Interviewer: What is the target?

Designer: It is a YopX domain-containing protein, possibly just one domain of it, paired here with a 79-residue minibinder. All the structures and binding effects we discuss are computed predictions, not laboratory measurements.

Interviewer: The target sequence is: MNLQIGNKKVTPGQWIVCEMEDGPQITQVEKVIKDTINNKVELWGHWQSKGSIKGDWGCNHIEKCRFATAVEIDDEGWREVFRRKGRIPGQFKTGDWVSDDVYALTVMHQTGNIVTVGIINSNQTYEVAAENLEPLFFKEDMAG

The starting binder is: MFSEEELFDEEVEEDIEMALEFYEMALETEDEEEREELMEIILQLIIRILKKLYRENSSSNTVMYNIVIILYKRISAMQ

In silico complex, binder last:
């Protein structure tokens, strides 16, 4: 049984993507278990799809997996910002502070993947795709 | 030797201190072009700081959040 993907051994703490028919899943591996009865290697962790709010504890078999790229890890970090607040990744609320890397903006409303934003202290508004907005400060954290 | 958390906090604190220094320079300068350049630098520092703080989900950074938000509001009002 091979604990490797390519020439690199899989160990706990590594970011792994498993390609599934209904889309990729990502986890930071928590346990690597050899199933000697079925001659399989299991990668255990909290597996996340792009739209999930909470990862499911479980495993995927190593042969369906690859190491995550740096971009995939960064994208998962973006999704985790939403999940920590019980939000679906990429879904904003009116009053959220966000950024398109040029301005700090407030969210006016969202329709599907398109977010209408306003420049703070301005009447200017425009549309930005949700994946191009970084959360700066969600409205629920502004209490106080 | 610093832990990762201590290095992160120090990096953010240094960025905040730099933004405040640029803010003071922007208030003092009489050159409108220089002021606008300084405000753009400050804005980029603020955005970077807020992204870092929010990605790390550190509750210990609430004071830093408030400082940076107040600074951003002041910069936006100058424009």

Where do they meet?

Designer: The site spans target helices, strands and loops. The binder's second helix faces the target's acidic Asp74, Asp101 and Glu134, along with Tyr103 and Leu136. From that helix, Tyr54 lies against the target's Val81 and the stretch from Pro135 to Phe138. The third helix covers the target's Trp97, Ala104, Ile120 and Phe137.

Interviewer: The first round changes the binder with Ala77→Thr. What happens?

Designer: Ala77, in the third helix, only grazes the target's Asn121. The mutation is predicted to be neutral. Threonine finds no lasting partner, so this position seems peripheral, and the starting design remains the running best.

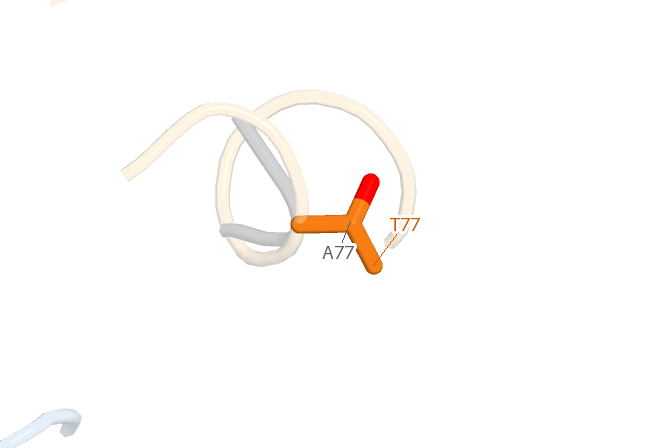
Ala77→Thr with the old binder overlaid on the new pose and no target residue near enough to draw; close-ups show old side chains gray, new ones orange and target residues blue. These views use one predicted model apiece and draw its polar contacts as dashes; a bond that most other predictions lack is treated as absent in the text.

Interviewer: What about Arg48→Ala?

Designer: Arg48 sits in the second helix without a consistent target contact. Predicted affinity holds level. Alanine makes no contact either, so presumably little is lost. The running best keeps arginine.

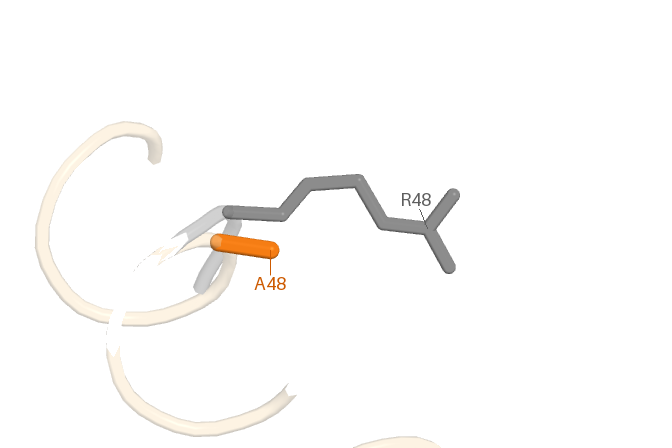
Arg48→Ala, with no target residue close enough to show.

Interviewer: And Leu50→Met/Asn57→Gly?

Designer: Leu50, in the second helix, rests on the target's Leu136, while Asn57, in the following loop, leans on its Arg84. The pair is predicted to be tolerated, without a gain. Flexible methionine reaches Trp97 and Phe137 as well as Leu136, and glycine hardly meets Arg84. The effects may be small or may cancel. Neither is kept.

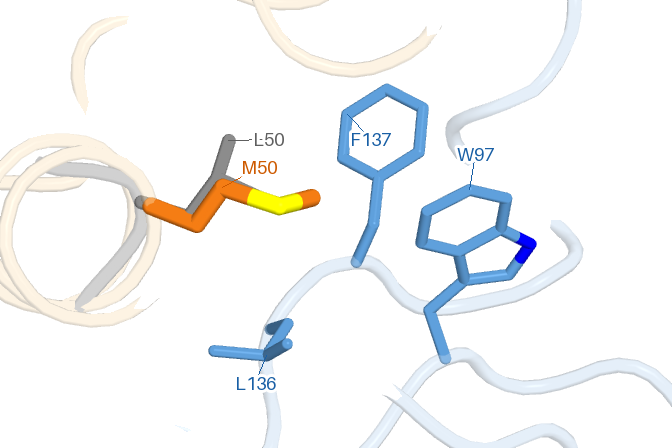
Leu50→Met beside target Trp97, Leu136 and Phe137.

Interviewer: How does Ile47→Tyr/Arg55→Tyr fare?

Designer: Both are in the second helix. Ile47 contacts the target's Tyr103. Arg55 forms salt bridges with the target's Asp74 and Glu134, lies against Gly77 and Trp78, and has a backbone hydrogen bond to Arg84. Predicted affinity falls sharply, and no reliable pose emerges. Losing the positive charge is a plausible cause, though a bulky ring at 47 could contribute. The pair is dropped.

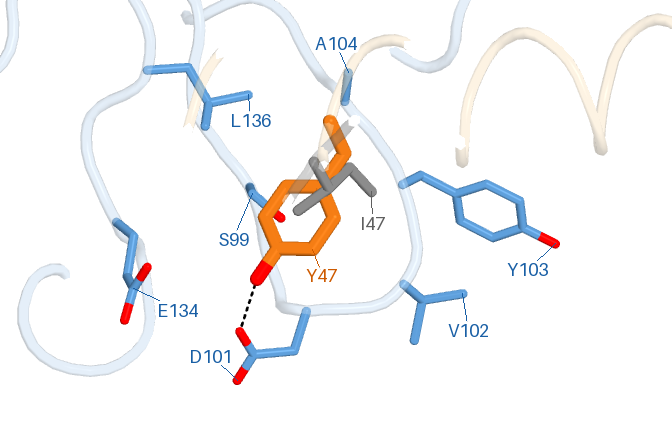
Ile47→Tyr among target residues including Asp101, Tyr103 and Ala104.

Interviewer: Then Ile47→Ser/Arg55→Asn?

Designer: These replace the same Tyr103 contact and salt bridges with smaller polar residues. This design scores far below the running best and is discarded. Its placement is uncertain, but serine offers little hydrophobic surface and asparagine lacks arginine's charge and reach. Either could matter.

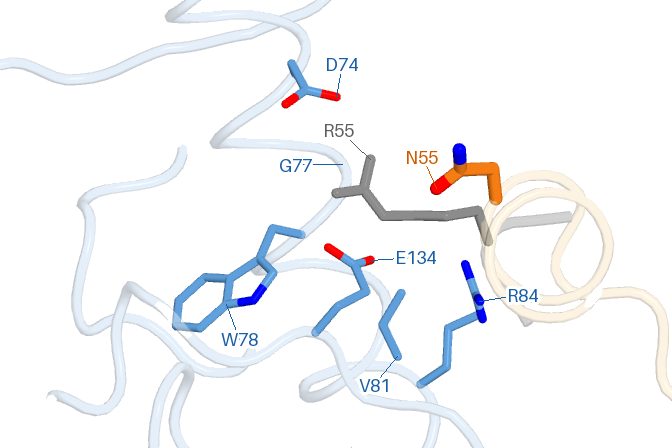
Arg55→Asn overlaid on the earlier pose, near target Asp74, Trp78 and Glu134.

Interviewer: What does Tyr65→Ile do?

Designer: Tyr65, in the third helix, lies against the target's Phe137. Predicted affinity rises substantially, making this the running best. Isoleucine still touches Phe137, the binder's Asn66 now joins it there, and its Lys73 gains a backbone hydrogen bond to the target's Asn121. A more compact hydrophobic side chain may let the whole helix settle closer.

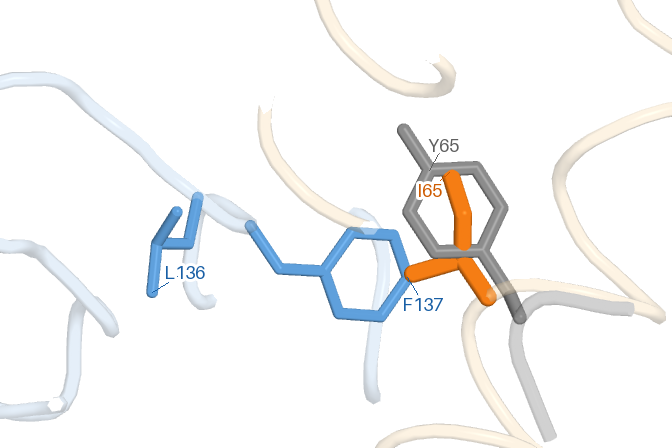
Tyr65→Ile next to target Leu136 and Phe137.

Interviewer: From there, Asn66→Gln/Lys73→Arg?

Designer: Asn66 has that Phe137 contact, and Lys73, further along the helix, rests on the target's Trp97 besides bonding to Asn121. The combination is predicted to be neutral and is not carried forward. Glutamine leaves Phe137 and merely brushes the target's Asp141, Met142 and Gly144. Arginine reproduces lysine's contacts, as one might expect of another long, basic residue.

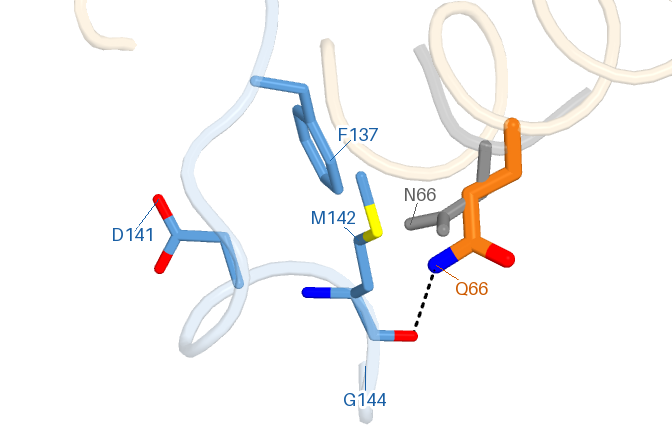
Asn66→Gln with target Phe137, Asp141, Met142 and Gly144.

Interviewer: What follows from Ile65→Lys/Tyr72→His?

Designer: Ile65 covers the target's Phe137, and Tyr72, also in the third helix, spans its Trp97, Ala104 and Ile120. The pair is predicted to be severely damaging, so it is dropped. Lysine puts a positive charge near the target's Lys85, and histidine retains only Trp97. Elsewhere, the binder's Ile47 gains Leu136, but its Tyr54, Asn66 and Lys73 lose some packing. Repulsion and reduced hydrophobic cover are both likely culprits.

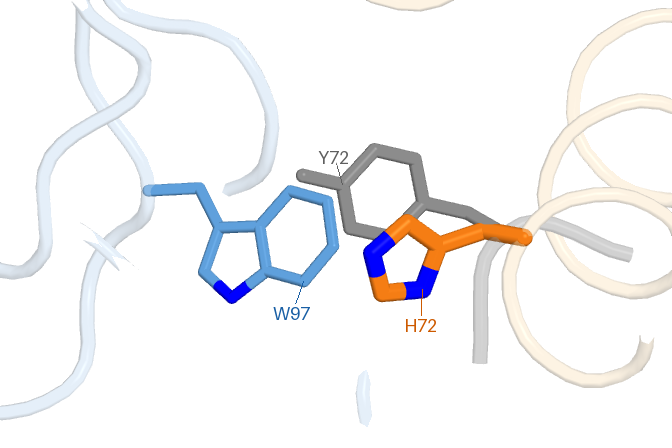
Tyr72→His by target Trp97, with the old binder overlaid on the new pose.

Interviewer: And Lys51→Glu alone?

Designer: Lys51, in the second helix, forms a salt bridge with the target's Asp101 and lies along Glu134 and Leu136. Predicted affinity drops steeply, with no dependable pose. Glutamate would sit between two acidic side chains, which probably repel it. Lysine stays.

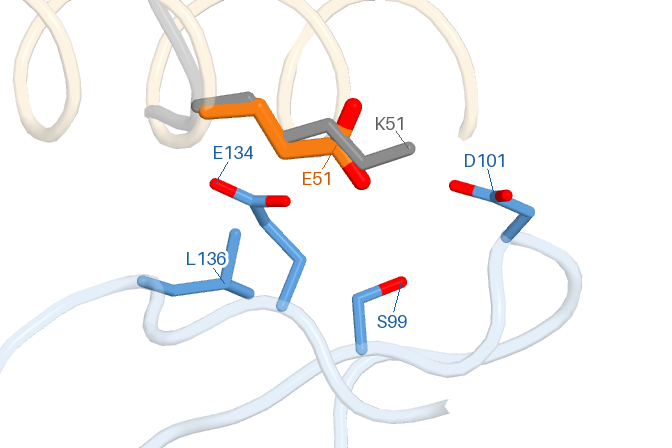
Lys51→Glu overlaid on the earlier pose, with target Ser99, Asp101, Glu134 and Leu136.

Interviewer: How about Arg55→Gln/Ile65→Val?

Designer: Arg55 has its two salt bridges, plus a hydrogen bond to the backbone of the target's Asp74, and Ile65 sits on the target's Phe137. The variant scores well below the running best, cannot be placed with confidence, and is set aside. Glutamine's missing charge looks the likelier cause, but valine's shorter reach cannot be excluded.

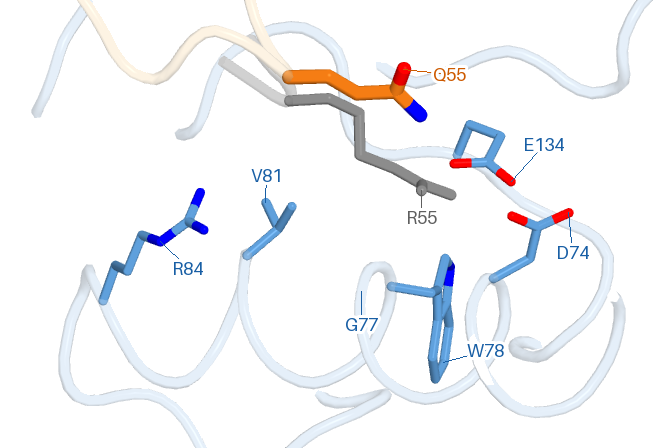
Arg55→Gln among target residues including Asp74, Arg84 and Glu134.

Interviewer: What does Lys51→Asn give?

Designer: It replaces the lysine bridging to the target's Asp101 with an uncharged residue. This is predicted to be strongly deleterious, again without a trustworthy pose, and lysine is retained. So repulsion alone seems not to explain the glutamate result: the position probably needs positive charge, length or both.

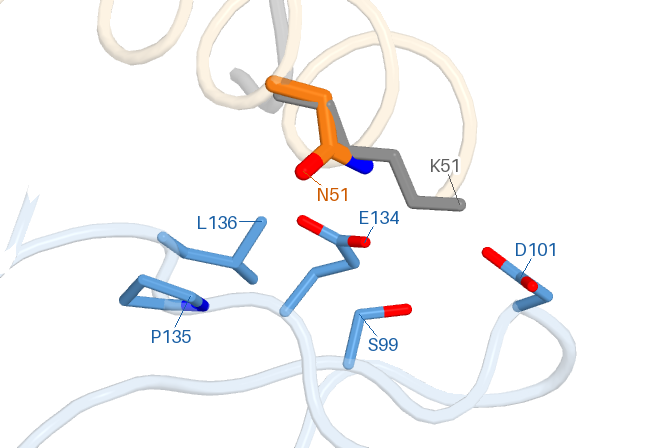
Lys51→Asn near target Asp101, Glu134 and Leu136.

Interviewer: And Leu50→Tyr/Ile65→Val?

Designer: The old residues touch the target's Leu136 and Phe137, respectively. Predicted affinity falls a long way, so neither mutation is kept. The pose is unresolved, but a rigid ring might crowd a space that accepted flexible methionine. Valine is not tested alone, so its share is unknown.

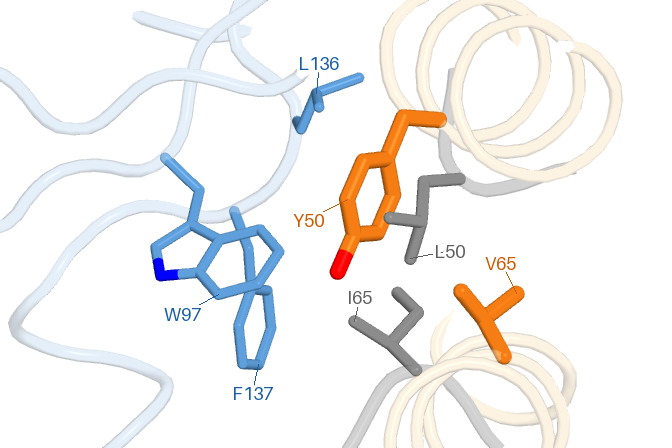
Leu50→Tyr/Ile65→Val overlaid on the earlier pose, with target Trp97, Leu136 and Phe137.

Interviewer: What comes of Asn57→Gly/Asn66→Arg?

Designer: Asn57 contacts the target's Arg84, and Asn66 its Phe137. Together the mutations are predicted to be advantageous, and both enter the running best. Arginine keeps Phe137 and hydrogen-bonds to the backbone of the target's Asp141, while glycine nearly lets go of Arg84. The binder's Arg55 picks up Val81, although its Lys51 loses Asp101 and Leu136. Arginine's reach could explain the gain, but so might a more flexible loop; this round cannot separate them.

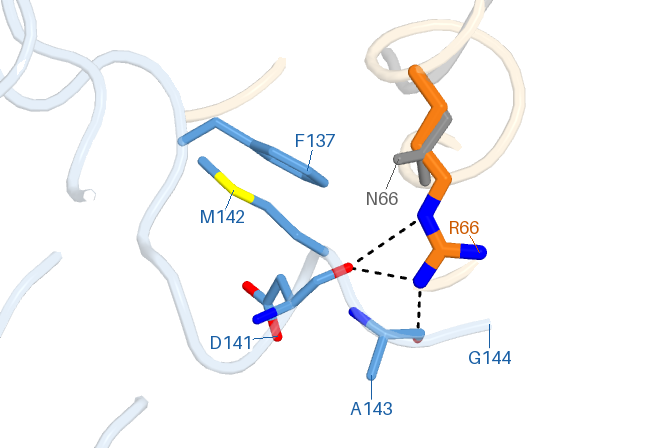
Asn66→Arg with target Phe137 and Asp141 through Gly144.

Interviewer: Next, Lys51→Tyr/Arg55→Met?

Designer: Lys51 now touches just the target's Glu134, while Arg55 still bridges to Asp74 and Glu134. The pair is predicted to be highly damaging and is left behind. No credible pose appears, plausibly because this acidic patch loses two positive partners at once.

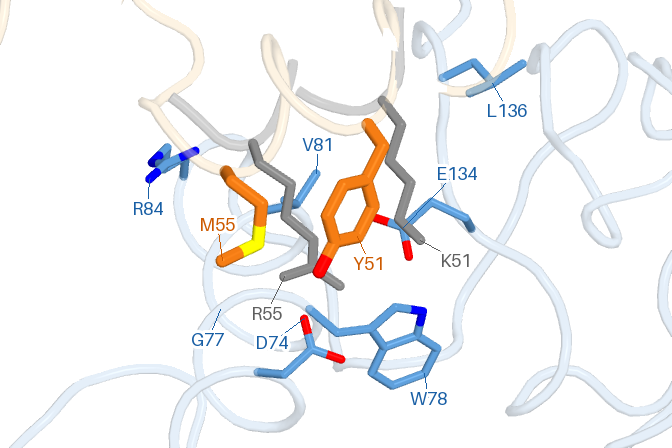
Lys51→Tyr/Arg55→Met overlaid on the earlier pose, near target Asp74, Glu134 and Leu136.

Interviewer: What about Ile69→Met?

Designer: Ile69, in the third helix, contacts the target's Trp97 and Phe137. The mutant scores above the running best and replaces it. Methionine touches the same two rings, while the binder's Lys51 regains Asp101 and Leu136 and its Arg66 adds the target's Met142. An unbranched chain may fit the rings more comfortably, though the contacts at 69 alone do not explain the gain.

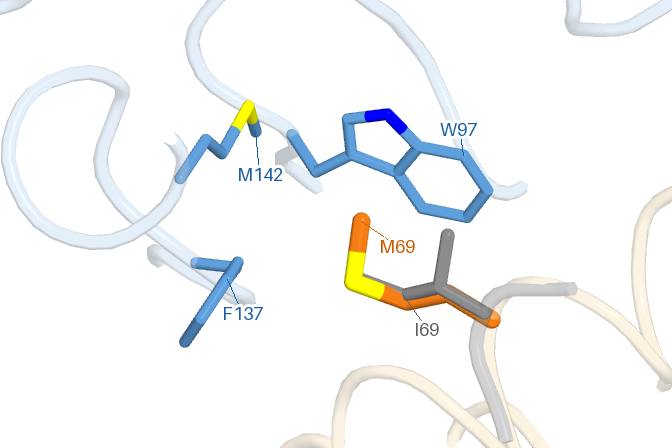
Ile69→Met with target Trp97, Phe137 and Met142.

Interviewer: And Lys73→Trp?

Designer: Lys73 lies on the target's Trp97 and has its backbone hydrogen bond to Asn121. Predicted affinity is about unchanged, so lysine remains. Tryptophan keeps that bond and adds packing and another hydrogen bond with Asn121, but gives up Trp97, and the binder's Lys51 again loses Asp101 and Leu136. Gains and losses may balance.

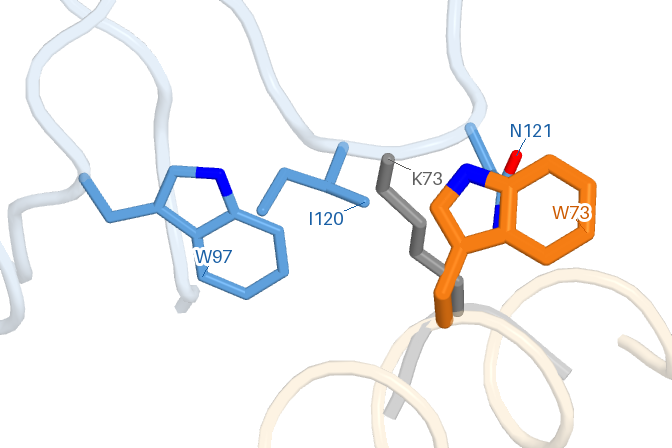
Lys73→Trp beside target Trp97, Ile120 and Asn121.

Interviewer: Which design is best overall?

Designer: The one carrying Asn57→Gly/Tyr65→Ile/Asn66→Arg/Ile69→Met. Its predicted affinity is far above that of the start, and its interface is modelled with confidence.

Its sequence is: MFSEEELFDEEVEEDIEMALEFYEMALETEDEEEREELMEIILQLIIRILKKLYREGSSSNTVMIRIVMILYKRISAMQ

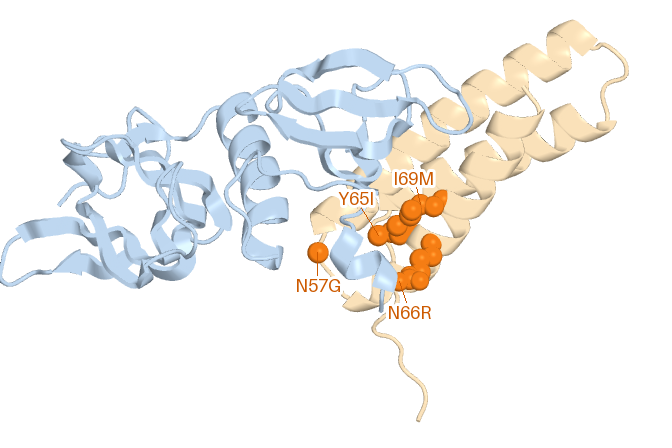
The final complex, with the target pale blue, the binder pale orange and side chains that differ from the start as orange spheres.

Interviewer: So what does this target want from a binder?

Designer: The predictions favor long, positive side chains at binder positions 51 and 55, facing the target's Asp74, Asp101 and Glu134. The evidence is most direct for Lys51, even though its Asp101 bridge comes and goes; Arg55 is only ever changed alongside another residue. Tyr54 makes extensive contacts, but is never varied.

Over the target's Trp97, Leu136 and Phe137, they favor hydrophobic residues of moderate size: leucine or perhaps methionine at 50, isoleucine at 65 and methionine at 69. These are flanked by Ile47 on the target's Tyr103 and Tyr72 reaching its Ile120. Arginine at 66, which extends to the target's Asp141 and Met142 backbone, is favored together with glycine at 57. Positions 48, 73 and 77 appear more forgiving.

The predictions argue against an acidic or short neutral residue at 51 and against returning to tyrosine at 65. More tentatively, since the evidence comes from paired mutations, avoid removing the charge at 55, putting a ring at 50, shrinking Tyr72, or placing a positive charge at 65 beside the target's Lys85.